Nanobody variants against a DUF2620 domain-containing protein

The target is a DUF2620 domain-containing protein from Bacillota.

Target sequence: MIRIVIGGQMGKDDIKKTLVKLIGDKEVDIFIKNDLDAAMAIKNGEADYYIGACETGAGGALAMATALLGSTHTVTVASPSKVLSEEEIAEEINGKGKVAFGFTINTKDTVLPILVKYLVK

Starting nanobody, numbered sequentially along the chain: EVQLLESGGGEVQPGGSLRLSCAASGFTFSSYWMHWYRQAPGKQREWVSTIFPGGHTNYAESVKGRFTISRDNAKNTLYLQMSSLRAEDTAVYYCAREDDGNASIMVWGQGTLVTVKP

The predicted pose of the binder on its target:
């Protein structure tokens, strides 16, 4: 069973509602925590993937996750200056083993379907 | 103090199998994310697989279905079972964990060479 923790700065309820709709009846546990506790859940093996949003970009969604997990495990998938393509997101997940994903909240509906496609199998 | 010692590398034919081992000491092995990476000649080191403390596993797409990562916490040993080997799998294979002081830095073993004949 895949376990997704929602952290970041904002939009957590909306992110959860969107993930639930996209995932359907697949075996996935989705829970909300504050930013520090979400990052700790990943570090301690209590969650498999971290998803979080911020308002303006520049990594605010991933501050605690990067500090605790390291930059090798985190990636900003969308910001005002750049939205990674589906192909680039897939490479971060499937080729680089990223487990923590941040984005600006205005990109939620673009990036969440892609994340679900590659994280939920 | 922290030591990671890989073994099990060697020469194999395409389609063959090898099992790599990594003996770990100097830390509480069962509490750590453990990884395999590889580095082919002239290329950057690339991620192969991760096993988490709870036993969940993740694989690079290029090896999925052919490689199996596992751990034996009682023996402080990480494994990589490789099957259906291809020429492009030729590389030095490293086991790794994150550094305690800076999680963006990896602690590496010395590596074990796997050569798949063309």
């Amino acid at each position: 069973m895949i376990r997704i923790v929602i952290g970041g700065q904002m939009g957590k309820d909306d992110i959860k509602k969107t993930l639930v709709k996209l995932i359907g009846d697949k075996e996935v546990d989705i829970f909300i925590k504050n930013d520090l506790d979400a990052a700790m859940a990943i570090k301690n093996g209590e969650a498999d993937y971290y998803i979080g949003a911020c308002e303006t970009g520049a990594g605010g969604a991933l501050a605690m996750a990067t500090a605790l997990l390291g930059s090798t495990h985190t990636v900003t998938v969308a910001s005002p200056s750049k939205v990674l393509s589906e192909e680039e997101i897939a490479e971060e997940i499937n080729g680089k083993g990223k487990v923590a994903f941040g984005f600006t909240i205005n990109t939620k509906d673009t990036v969440l379907p892609i994340l679900v496609k590659y994280l939920v199998k | 103090e922290v030591q990671l010692l890989e073994s099990g590398g060697g020469e194999v034919q395409p389609g063959g199998s090898l099992r790599l081992s990594c003996a770990a000491s100097g830390f509480t092995f069962s509490s750590y994310w453990m990884h395999w990476y590889r580095q082919a000649p002239g290329k950057q080191r690339e991620w192969v697989s991760t096993i988490f403390p709870g036993g969940h596993t993740n694989y690079a797409e290029s090896v999925k279905g052919r490689f199996t990562i596992s751990r034996d916490n009682a023996k402080n040993t990480l494994y990589l079972q490789m099957s259906s080997l291809r020429a492009e799998d030729t590389a030095v294979y490293y086991c790794a964990r994150e550094d305690d002081g800076n999680a963006s830095i990896m602690v590496w073993g010395q590596g074990t060479l796997v050569t798949v004949k063309p």

Every structure and every effect on binding described here is computed by a predictive model rather than measured.

The first design changes the nanobody's tryptophan 33 to phenylalanine. This CDR1 tryptophan rests against target Ile42, Lys43, Leu69, His73 and Val99 and hydrogen bonds to the Lys43 backbone. The swap tends to worsen predicted binding, so the starting design remains the parent, the best design so far. The variant cannot be placed reliably, but phenylalanine's smaller ring and lack of an indole NH are plausible causes.

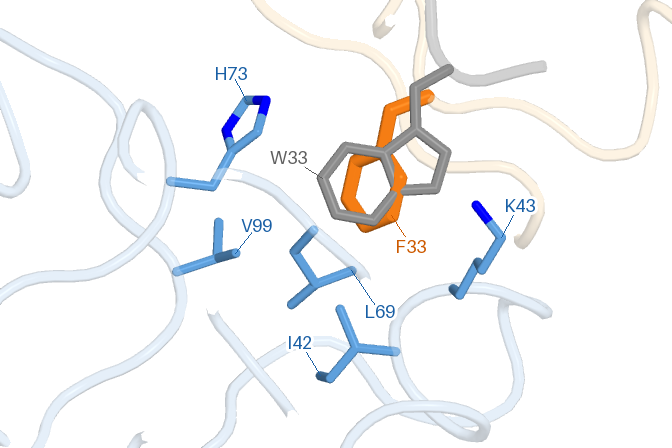
Tryptophan 33 (gray) to phenylalanine (orange), with target Ile42, Lys43, Leu69, His73 and Val99 in blue. The close-ups each come from a single predicted structure, whose polar contacts are dashed; the discussion ignores those that don't recur across predictions.

Next is methionine 106 to threonine in CDR3, where the methionine only grazes target Thr72 and His73. The predicted consequence is far weaker binding. No dependable pose emerges, and such light contacts do not explain so large a loss.

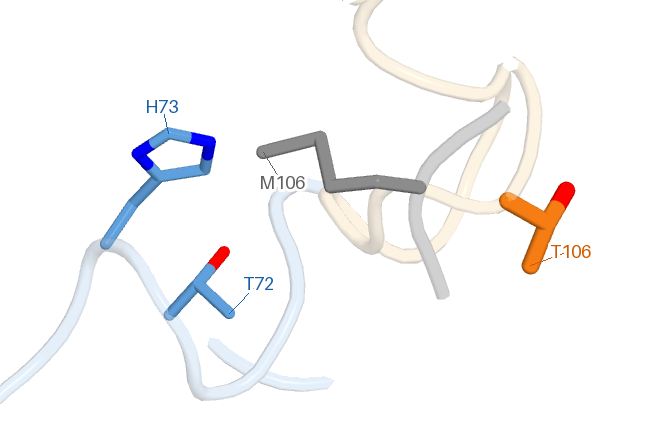
Methionine 106 to threonine, overlaid on the parent's pose, with target Thr72 and His73.

Also in CDR3, glutamate 98 to leucine replaces a side chain that hydrogen bonds to target His73. The variant's affinity is estimated to be far lower than the parent's. Its placement is uncertain, but a hydrocarbon side chain cannot make that bond, which probably contributes.

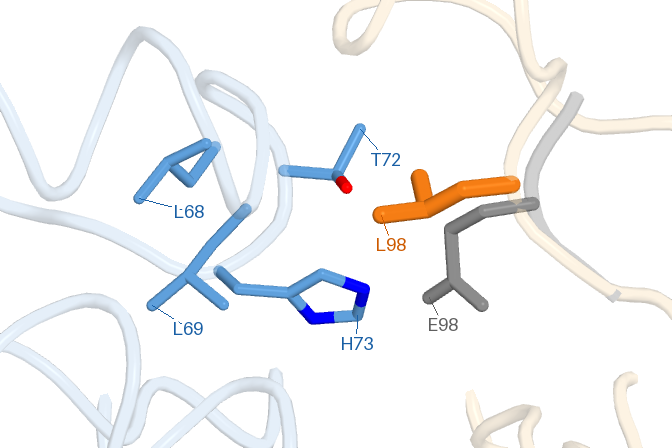
Glutamate 98 to leucine, with target Leu68, Leu69, Thr72 and His73.

Glutamate 98 to glutamine turns the acid facing target His73 into an amide. With this swap, predicted affinity falls. The model settles on no clear pose. Glutamine keeps the length and can still hydrogen bond, so the negative charge may matter.

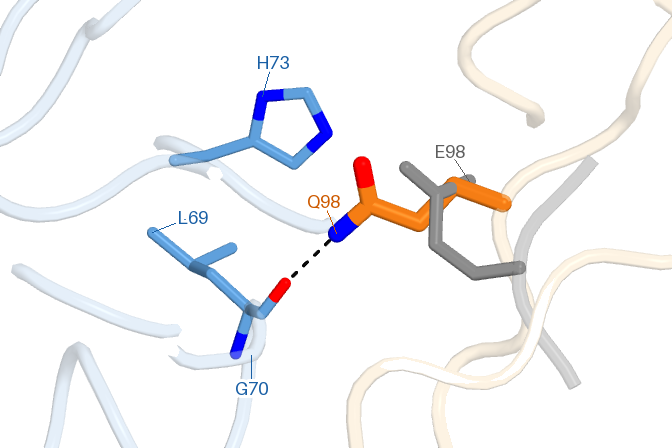
Glutamate 98 to glutamine, with target Leu69, Gly70 and His73.

Consider glutamate 98 to methionine, which offers target His73 a flexible thioether in place of its hydrogen bond partner. Modelled binding tends to worsen. The new contacts are unresolved, though the result suggests that reach alone cannot replace the carboxylate.

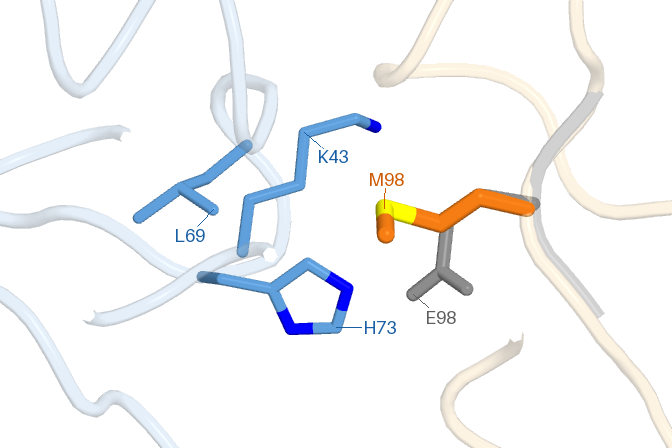
Glutamate 98 to methionine, with target Lys43, Leu69 and His73.

Glutamate 98 to tyrosine puts an aromatic ring where the acid meets target His73. Here the computed effect is a large loss of binding. There is no trustworthy pose to inspect; the ring is uncharged and may also be too bulky.

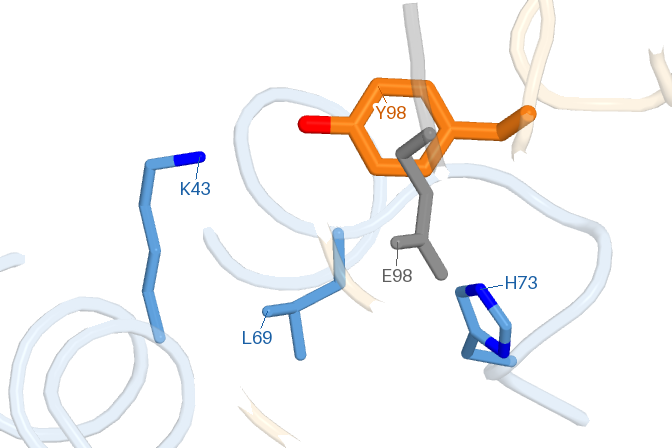
Glutamate 98 to tyrosine, with target Lys43, Leu69 and His73.

In CDR1, histidine 35 to tyrosine enlarges a residue that just brushes target His73. Estimated affinity is far below the parent's. The binding geometry is unclear, and the faint original contact offers little explanation.

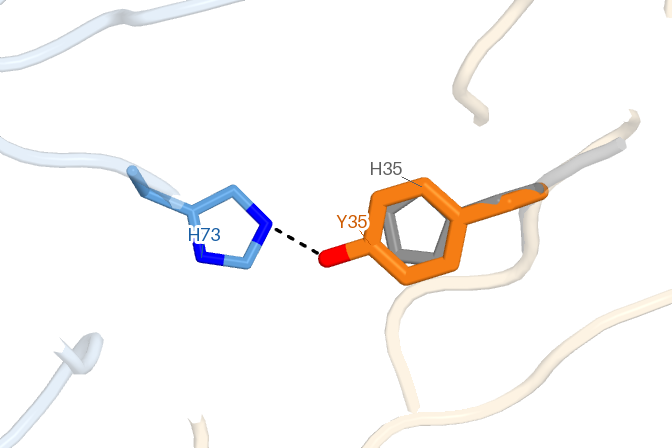
Histidine 35 to tyrosine, with target His73.

Serine 104 to histidine alters a CDR3 residue that hydrogen bonds to target Ser71 at both backbone and side chain. With histidine, predicted affinity falls steeply. The variant finds no convincing pose, perhaps because an imidazole cannot reproduce the close approach of a small hydroxyl.

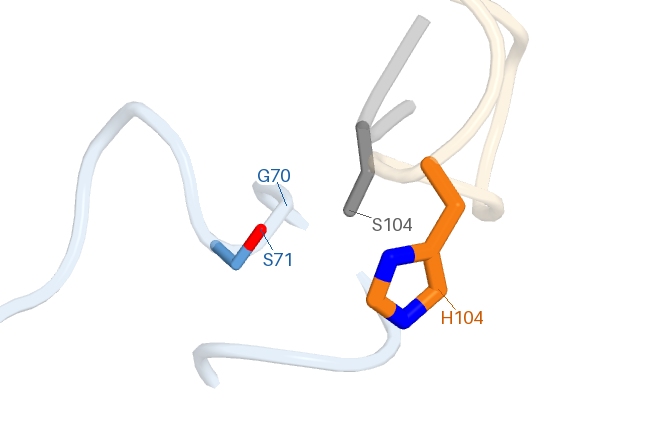
Serine 104 to histidine, with target Gly70 and Ser71.

Consider glutamate 98 to alanine, which trims the partner of target His73 to a methyl group. Predicted binding worsens greatly. The complex is poorly defined, and the likely cost is losing charge, hydrogen bonding and reach together.

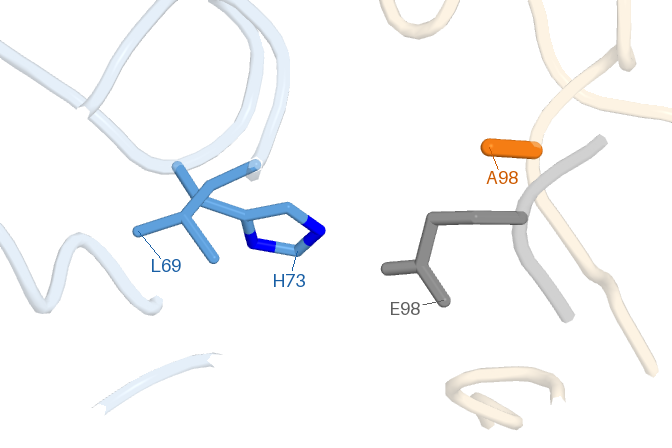
Glutamate 98 to alanine, with target Leu69 and His73.

Alanine 103 to methionine lengthens a CDR3 residue that sits against target Leu69. The modelled result is weaker binding. Its contacts cannot be assigned with confidence, but a long, flexible chain may fit poorly where a methyl group lies.

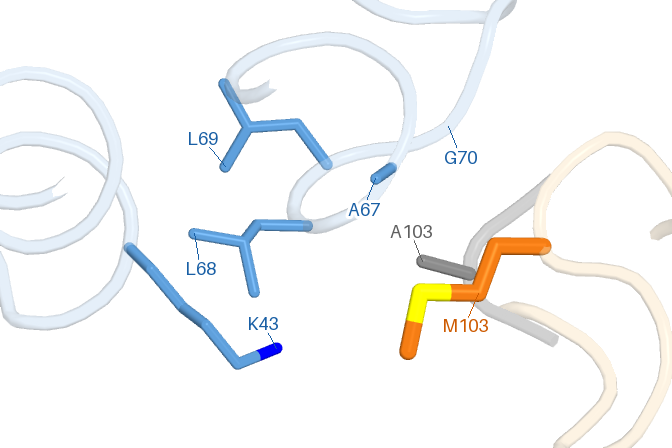
Alanine 103 to methionine, with target Lys43, Ala67, Leu68, Leu69 and Gly70.

Glutamate 98 to asparagine exchanges the acid bonded to target His73 for a shorter amide. This variant's affinity is estimated to be lower than that of the parent, still the starting design. Its pose is uncertain. As with glutamine, a neutral polar group seems an inadequate substitute.

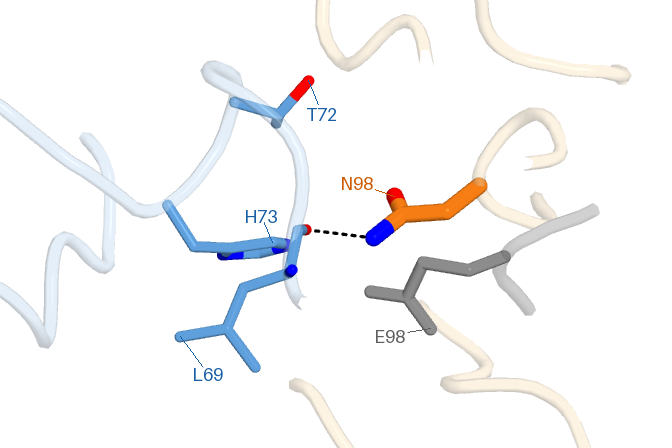
Glutamate 98 to asparagine, with target Leu69, Thr72 and His73.

Alanine 103 to proline places a ring at the CDR3 contact with target Leu69. With proline, predicted affinity rises, and this design becomes the parent. Pro103 nestles against target Leu68 and Gly70 as well as Leu69. Unlike methionine, it adds nonpolar surface compactly, and it may also steady the loop by restricting the backbone.

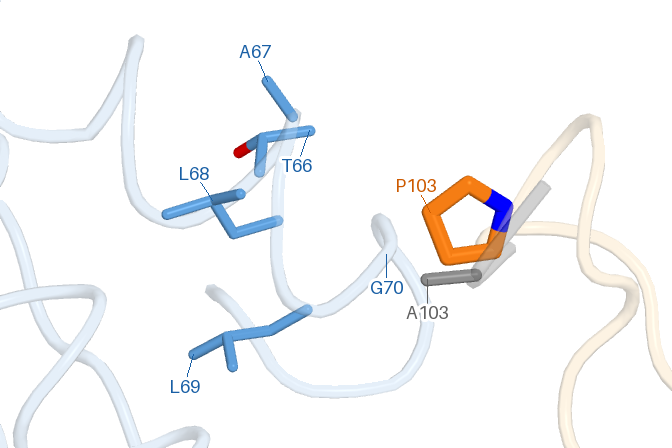
Alanine 103 to proline, with target Thr66, Ala67, Leu68, Leu69 and Gly70.

Consider tyrosine 59 to arginine in CDR2, where the tyrosine skims target Asn94. The swap tends to improve predicted binding, and Arg59 joins Pro103 in the parent. Arginine makes equally slight contact with Asn94, so the contacts do not account for the gain.

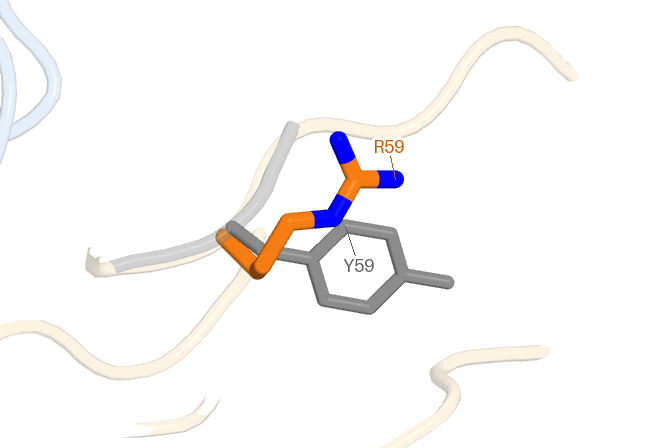
Close-up of tyrosine 59 to arginine.

Next door, asparagine 58 to histidine changes a CDR2 residue in marginal contact with target Tyr49 and Gly97. The computed consequence is weaker binding, and the parent keeps Asn58. The histidine does lean on Tyr49, so closer contact alone appears insufficient; why it costs affinity is unclear.

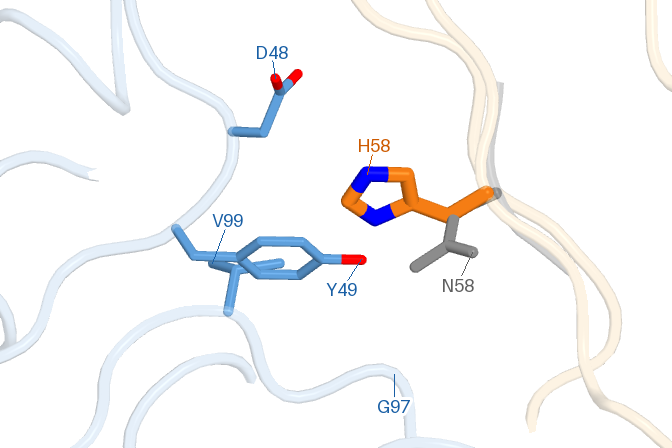
Asparagine 58 to histidine, with target Asp48, Tyr49, Gly97 and Val99.

Histidine 56 to arginine changes a CDR2 residue that scarcely reaches Asp48, in a target loop. The variant's affinity is estimated to be far higher than the parent's, and the swap is carried forward. Arg56 lies against Asp48 and forms a salt bridge with it. Its length and positive charge probably suit this acid well enough to outweigh any repulsion from nearby target Arg3.

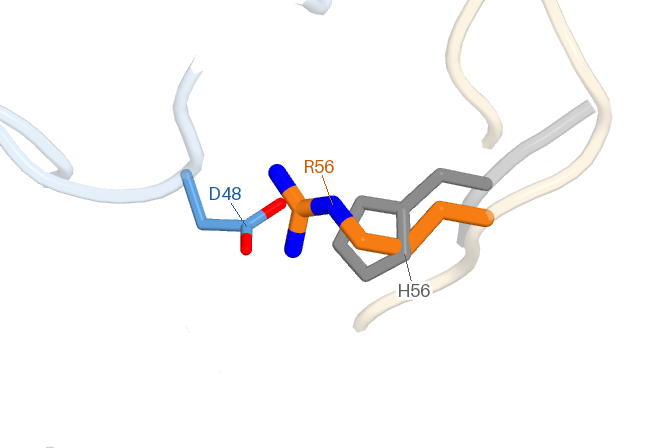
Histidine 56 to arginine, with target Asp48.

Tryptophan 33 to phenylalanine is now made in the new parent, where the indole still contacts target Ile42, Lys43, Leu69, His73 and Val99 and bonds to the Lys43 backbone. With the swap, predicted affinity falls sharply. Phe33 still meets Lys43 and His73 but loses the hydrogen bond and the hydrophobic contacts with Ile42, Leu69 and Val99, which likely explains the drop.

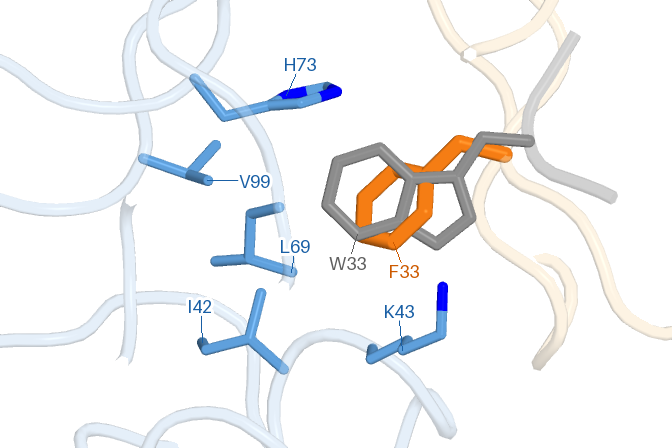
Tryptophan 33 to phenylalanine, with target Ile42, Lys43, Leu69, His73 and Val99.

Consider arginine 56 to tyrosine, at the position paired with target Asp48 and close to target Arg3. Modelled binding becomes much worse. No reliable pose is found, but tyrosine cannot form a salt bridge, which supports the idea that charge drives arginine's advantage.

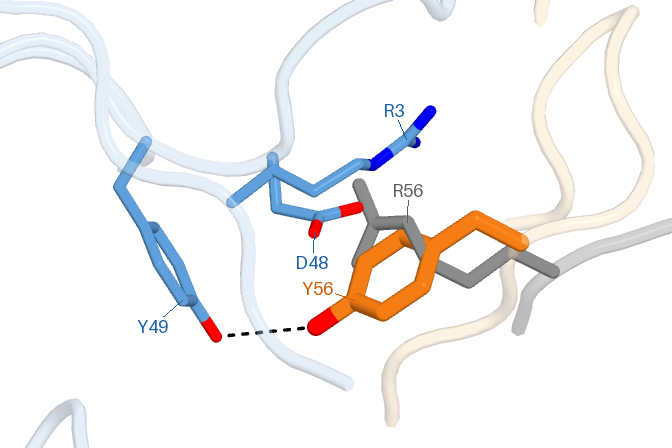
Arginine 56 to tyrosine, with target Arg3, Asp48 and Tyr49.

Arginine 59 to threonine shortens the CDR2 residue that grazes target Asn94. Here predicted binding holds about level, and the parent keeps Arg59. Threonine makes no consistent target contact, so the earlier gain may owe more to removing tyrosine than to adding arginine.

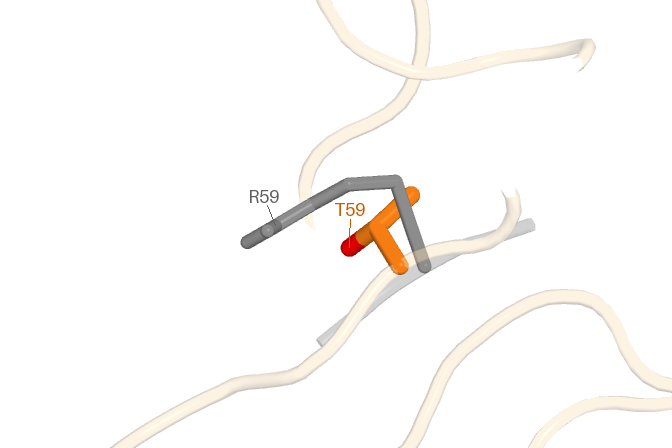
Close-up of arginine 59 to threonine.

Glutamate 98 to aspartate shortens the acid, which in this parent both presses against and hydrogen bonds to target His73. The variant's affinity is estimated to be lower, so Glu98 stays. Asp98 keeps the hydrogen bond but loses the close packing, and a new backbone hydrogen bond between binder Ser104 and target Thr72 does not make up the difference. Length therefore seems to matter alongside charge.

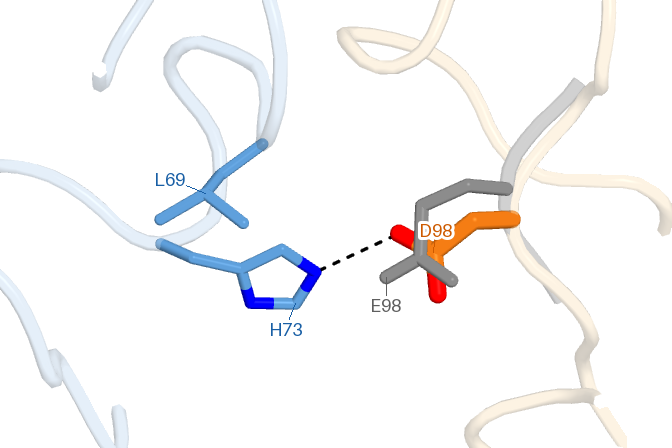
Glutamate 98 to aspartate, with target Leu69 and His73.

The best design overall combines alanine 103 to proline, tyrosine 59 to arginine and histidine 56 to arginine. It has a confidently modelled interface and is predicted to bind far better than the start.

Final sequence: EVQLLESGGGEVQPGGSLRLSCAASGFTFSSYWMHWYRQAPGKQREWVSTIFPGGRTNRAESVKGRFTISRDNAKNTLYLQMSSLRAEDTAVYYCAREDDGNPSIMVWGQGTLVTVKP

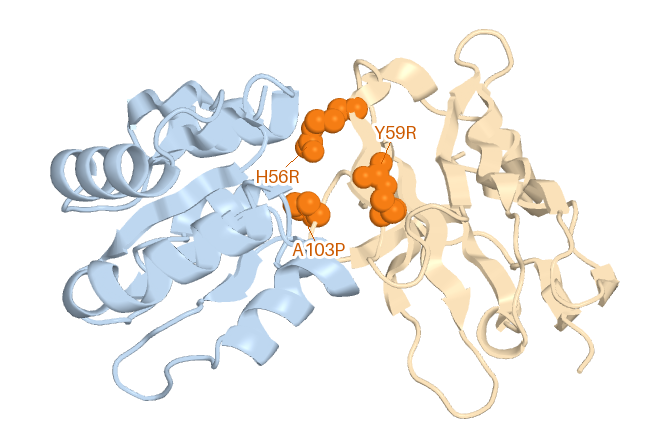
The final complex, with the target pale blue, the binder pale orange and its Arg56, Arg59 and Pro103 side chains as orange spheres.

Against this target, the predictions favor tryptophan at binder position 33, broad enough to span target Ile42, Leu69 and Val99 while donating a hydrogen bond to the Lys43 backbone. They favor a long cation, arginine, at 56 for target Asp48. In CDR3 they favor glutamate at 98 for target His73, compact proline at 103 against target Leu68 to Gly70, and small, polar serine at 104 for target Ser71. Binder Met106, which rests on target Thr72 in the final model, is much preferred to threonine.

The framework also meets the target, though no swap tests these contacts. Binder Trp47 covers target Gly95 to Gly97, and binder Glu61 makes a backbone hydrogen bond with target Asn94 and a salt bridge with target Lys121, which also lies near the like charge of binder Lys64.

The predictions argue against a smaller ring at binder position 33, a neutral or shorter side chain at 98, methionine at 103, histidine at 58 or 104, and tyrosine at 35, 56 or 59. Position 59 appears to need no firm target contact, with arginine and threonine expected to serve about equally well.